Shaping a minibinder for a DUF1990 domain-containing protein

A phenylalanine sits on a strand of the target, close to an alanine-rich helix and to loops that carry both charged and aromatic side chains. The target is a DUF1990 domain-containing protein from Pseudomonadota, and the design set against it is a helical minibinder of 72 residues. Every structure and binding effect described here is computed rather than measured.

Target sequence: MGGGFGKAIQEIREEKMVRIDIGTDLPCSAEQAAAEVCRPRLLHYVAWPLVVFRPREPATWPERWVPGTYRAGLYLGGVLPVGGQAIVISYPQQAAFALLDDGHGRLIRRWSHLITIEPDGTGGCRYRDRVEIAAGWLTWPVALFAHVFYRYRQYRWRWLVRQGFDYGRFA

Starting binder sequence: QYAAADAYYKSLSKEEQKDFDAFFRRYLKENVLGPNVDLEKNPFMYRAQLLSFSPEELRQLWEEDKKKRAAQ

Each step mutates the best design so far, called the parent, and compares the variant with it.

The first mutation is F44V, in the binder's third helix. The starting design has no reliable placement on the target, so no contacts can be assigned to its Phe44. F44V is worth a look, because it greatly improves predicted binding. The binder now settles with Val44 against the target's Ala30, Glu31 and Ala96, probably because a compact branched group fits where an aromatic ring is too bulky. This variant becomes the parent.

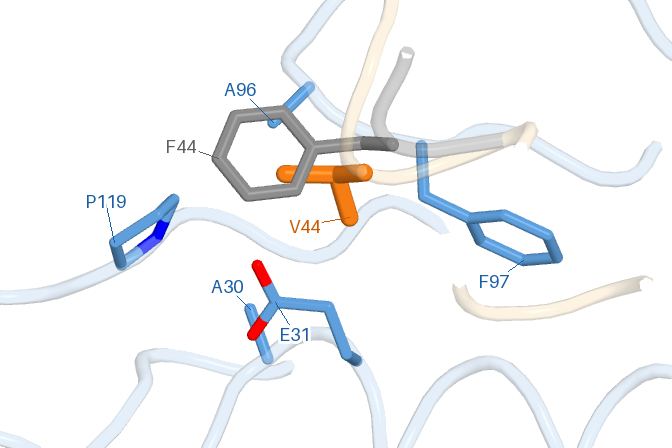
F44V beside target Ala30, Glu31 and Ala96, with the old side chain in gray, the new one in orange and target residues in blue. These views use one predicted model apiece and draw its polar contacts as dashes; some don't hold up in repeat predictions, and the text doesn't count them.

Next door, M45V replaces a methionine that lies against the target's Tyr91 and Phe97. Set side by side, variant and parent are predicted to bind about equally, and the parent stays. The shorter valine still touches Phe97 but no longer reaches Tyr91, which suggests that this part of the methionine's reach is dispensable.

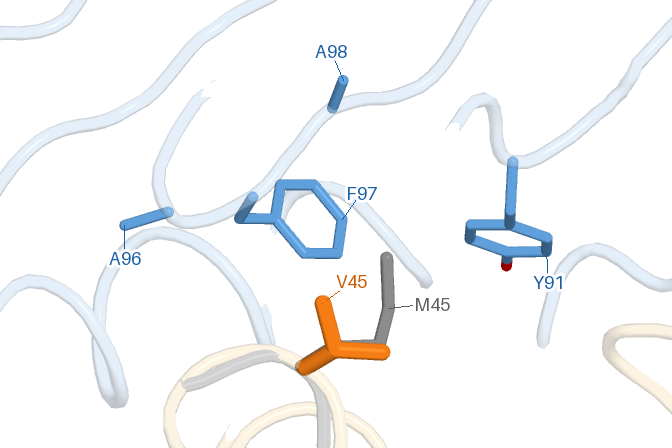
M45V with target Tyr91 and Phe97.

A turn farther along the helix, A48F changes an alanine that rests on the target's Ala34 and Phe97. The change sharply decreases the binder's predicted affinity and is discarded. No dependable bound arrangement remains. The helix probably approaches the target so closely here that a methyl group fits and a ring cannot.

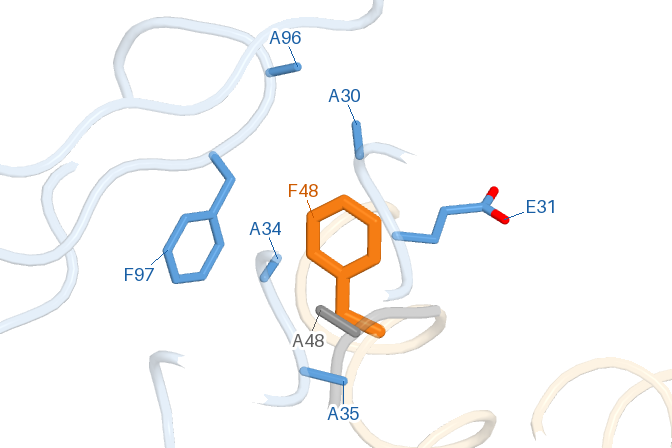
A48F with target Ala34, Ala35 and Phe97.

S52D alters the end of the third helix, where Ser52 lies against the target's Arg64 and makes backbone hydrogen bonds to both Arg39 and Arg64. The mutation deserves attention, because it severely impairs modelled binding, and serine is retained. Aspartate does form salt bridges with both arginines, but contacts shift elsewhere. Binder Val37, Ala48 and Leu51 lose target Gln93, Phe97 and Glu31, respectively, while Ala48 picks up target Ala35 and binder Tyr2 hydrogen bonds to target Glu36. The charge pairing may draw the binder out of its better-packed position.

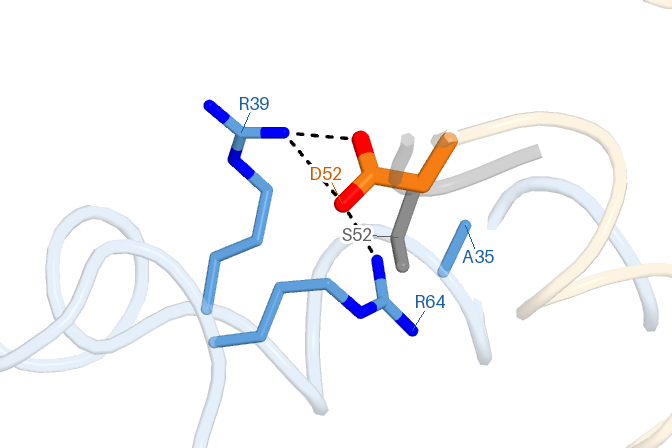
S52D with target Ala35, Arg39 and Arg64.

In the second helix, F23A removes a ring that has no lasting contact with the target. The variant is expected to bind much as the parent does, and it is not adopted. Ala23 likewise stays clear of the target, consistent with a position outside the interface. Binder Tyr2 gains contact with target Ala35 and Glu36, including a hydrogen bond to the latter, without evident benefit.

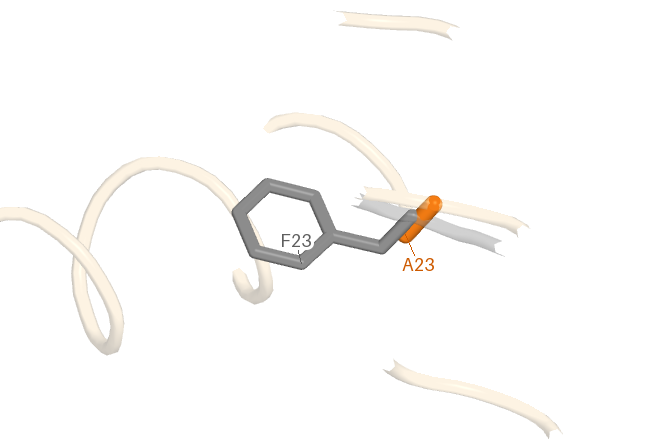
F23A, with no target residue near enough to be drawn.

R47W+F53P changes two binder residues together: Arg47, which leans on target Glu31 from the third helix, and Phe53, which meets target Arg64 from the following loop. The pair greatly decreases predicted affinity and is dropped. The variant cannot be placed with confidence. Tryptophan may crowd the interface, or proline may distort the loop while removing its aromatic contact, but the effects cannot be separated.

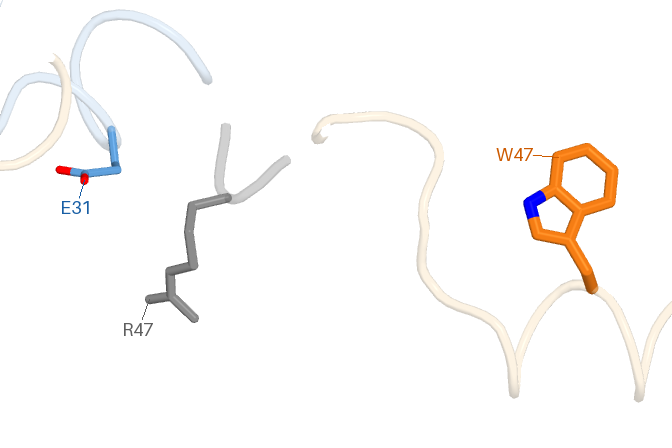
R47W near target Glu31, with the variant laid onto the parent's pose.

M45F puts a ring in place of the methionine that touches target Tyr91 and Phe97. The result is instructive, because predicted binding weakens, so Met45 stays. Phe45 touches the same aromatic partners, but binder Val37 loses target Gln93, while Tyr2 again gains target Ala35 and Glu36. Since valine is tolerated here, the likely difficulty is the rigid bulk of the ring.

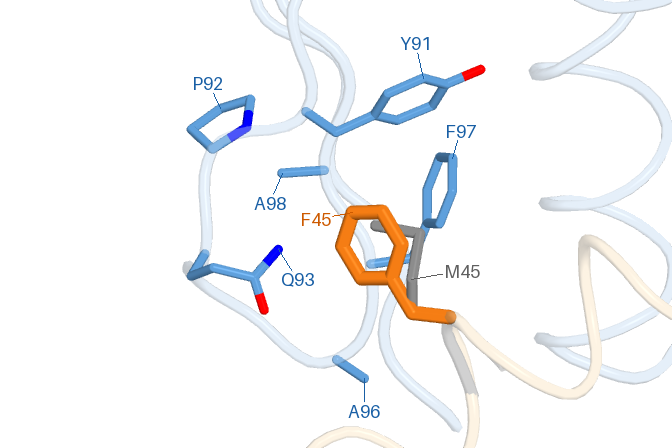
M45F with target Tyr91, Gln93 and Phe97.

L33D replaces a second-helix leucine that sits against target Tyr91. Compared with the parent, the variant is predicted to bind more weakly, and it is set aside. Asp33 finds no steady partner, and the same extra Tyr2 contacts appear without making up the loss. A short, charged side chain is presumably a poor substitute for hydrocarbon against the tyrosine ring.

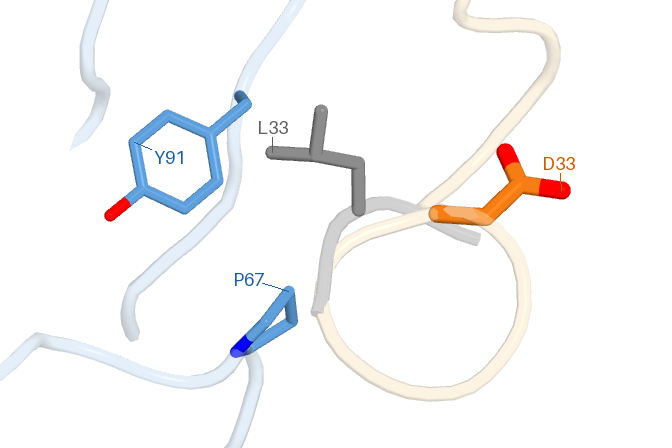
L33D with target Pro67 and Tyr91.

A48I returns to the binder alanine that faces target Ala34 and Phe97. This change causes a large fall in computed affinity, and alanine is kept. As with phenylalanine, no reliable complex emerges, suggesting that even a medium-sized branched side chain exceeds the available room.

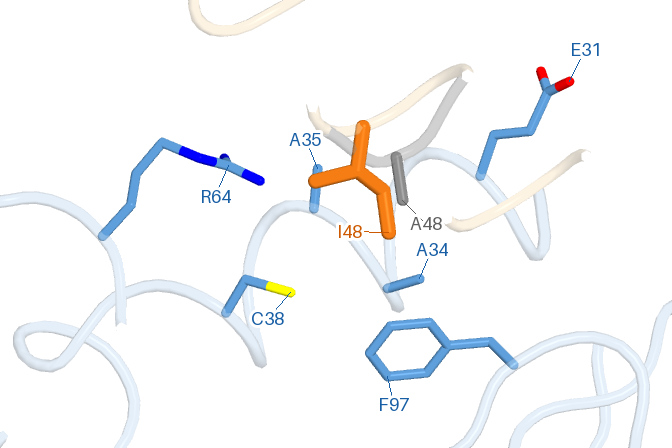
A48I with target Ala34, Cys38 and Phe97.

Q1D+N42L alters the binder's amino-terminal glutamine, which has no steady partner, and a loop asparagine that only grazes target Gln93, Ala95 and Ala96. The pair merits a look, because it improves predicted binding, and both mutations pass into the parent. Asp1 forms a salt bridge with target Arg41, Leu42 settles against target Gln93, and binder Val44 now also reaches target Pro119. Charge pairing, firmer loop packing or both could account for the gain.

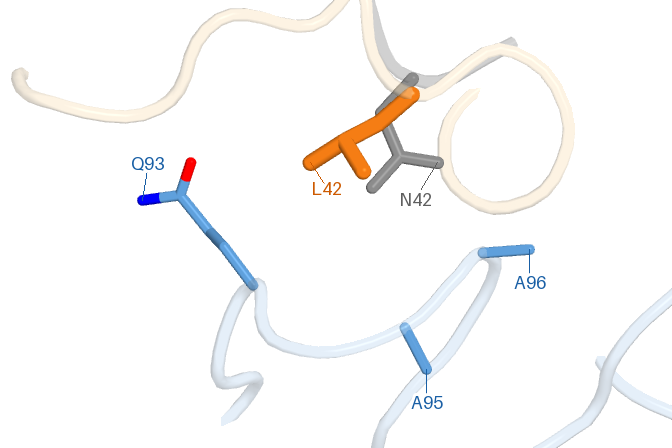
N42L with target Gln93, Ala95 and Ala96.

V44I adds one carbon to the valine that now touches target Ala30, Glu31, Ala96 and Pro119. Variant and parent come out about the same in predicted binding, so valine remains. Isoleucine meets the same residues, which implies a little spare room but no reward for filling it.

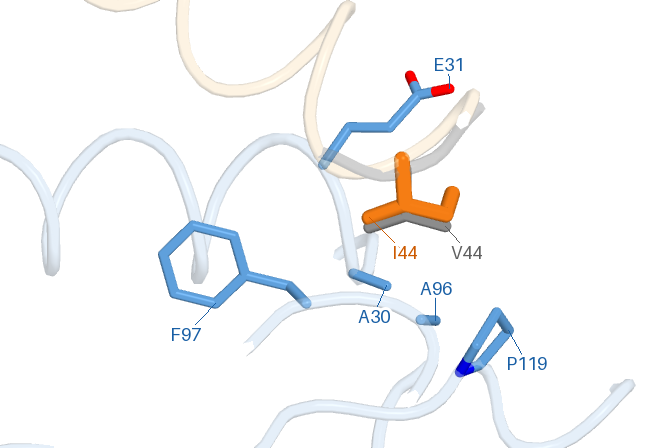
V44I with target Ala30, Glu31, Ala96 and Pro119.

In the first helix, Y2H replaces a tyrosine that rests on target Gln32. The change increases the binder's predicted affinity and is carried forward. His2 keeps Gln32, adds target Glu36 and Phe165, and hydrogen bonds to Glu36; binder Ser52 also comes to lie against target Arg39. Tyrosine makes a hydrogen bond to Glu36 in several unimproved variants, so the advantage may lie in how the smaller ring combines that bond with closer packing.

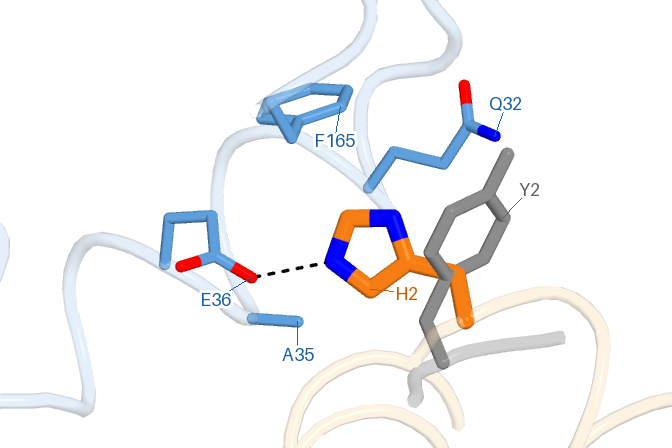
Y2H with target Gln32, Glu36 and Phe165.

V44A trims the valine, which in this parent touches target Ala30, Glu31 and Ala96. The mutation is informative, because it severely impairs predicted binding, and it is not kept. Ala44 reaches only Ala96, and binder Asn36 loses its backbone hydrogen bond to target Gln93. A methyl group seems too small to span the gap between the target's helix and loop.

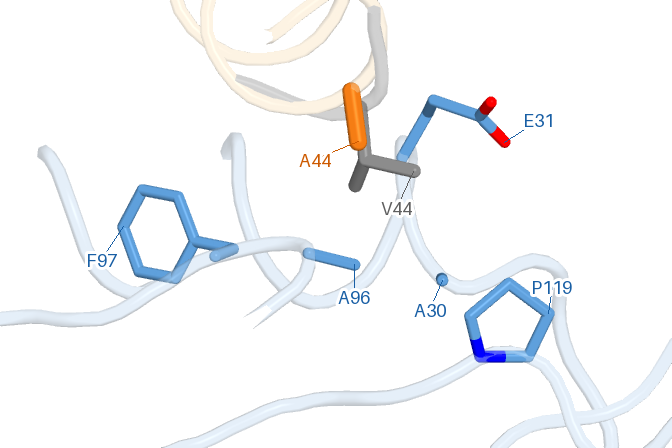
V44A with target Ala30, Glu31 and Ala96.

A48E introduces a charge where the binder's alanine meets target Ala34 and Phe97. Against the parent, the variant is expected to bind far more weakly, so Ala48 stays. The binder again has no trustworthy placement. Glutamate is larger than alanine, like the other replacements here, and probably adds the cost of burying a carboxylate against nonpolar groups.

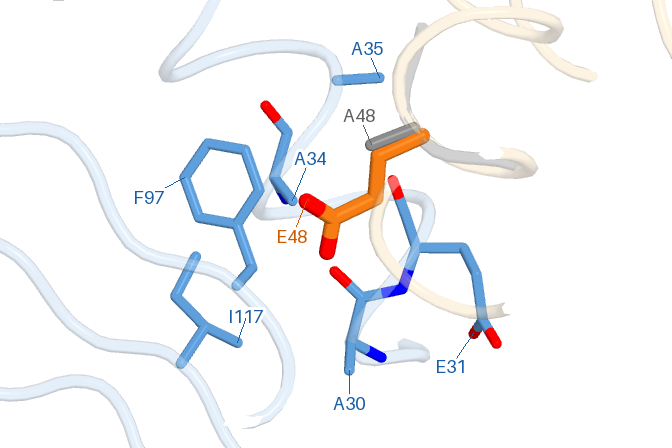
A48E near target Ala34, Phe97 and Ile117, with the variant laid onto the parent's pose.

V44I is now tried in the parent carrying His2, where the valine contacts target Ala30, Glu31 and Ala96. The change leaves predicted affinity essentially unaltered and is not adopted. Ile44 keeps both alanines but loses Glu31, which forms a salt bridge with binder Arg47. These small rearrangements may offset one another.

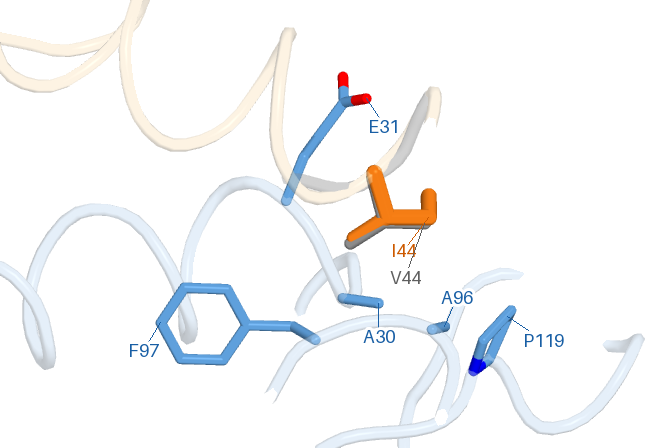
V44I with target Ala30, Glu31, Ala96 and Phe97.

V32Y enlarges a second-helix valine that only brushes target Trp65, Pro67 and Tyr91. It repays examination, because predicted binding weakens, and the parent stands. Tyr32 lies against target Trp65 and Val66, and no loss appears elsewhere, so the contacts do not explain the decline.

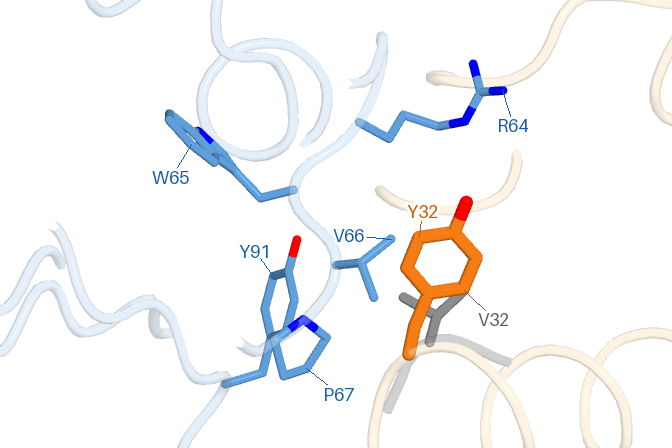
V32Y with target Trp65, Val66, Pro67 and Tyr91.

The best design overall carries Q1D+Y2H+N42L+F44V. It has a confidently modelled interface and is predicted to bind far better than the starting design.

Final binder sequence: DHAAADAYYKSLSKEEQKDFDAFFRRYLKENVLGPNVDLEKLPVMYRAQLLSFSPEELRQLWEEDKKKRAAQ

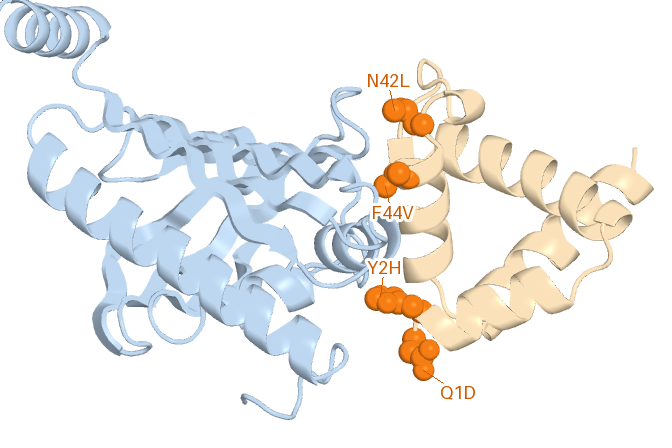
The final complex, with the target in pale blue, the binder in pale orange and the side chains that differ from the start as orange spheres.

Against this target, the predictions favor a binder helix fitted closely over the target's Phe97 and its helix from Ala30 to Ala35. Size matters most at the center. Binder position 44 calls for valine or isoleucine, with alanine apparently too small and phenylalanine too large. Position 48 favors alanine over every larger residue tried, and position 45 accepts methionine or valine more readily than phenylalanine.

Around this core, the favored binder keeps Leu33 against target Tyr91 and places His2 among target Gln32, Glu36 and Phe165. Its Asn36, Val37 and Leu42 gather around target Gln93, although the benefit of Leu42 is seen only together with Asp1. Binder Ser52 meets target Arg39 and Arg64, with binder Phe53 and Glu57 also engaging Arg64. The predictions argue against aspartate at binder positions 33 and 52, tyrosine at 32 and the R47W+F53P pair, and they suggest that a new salt bridge is a poor bargain when it disturbs the central packing.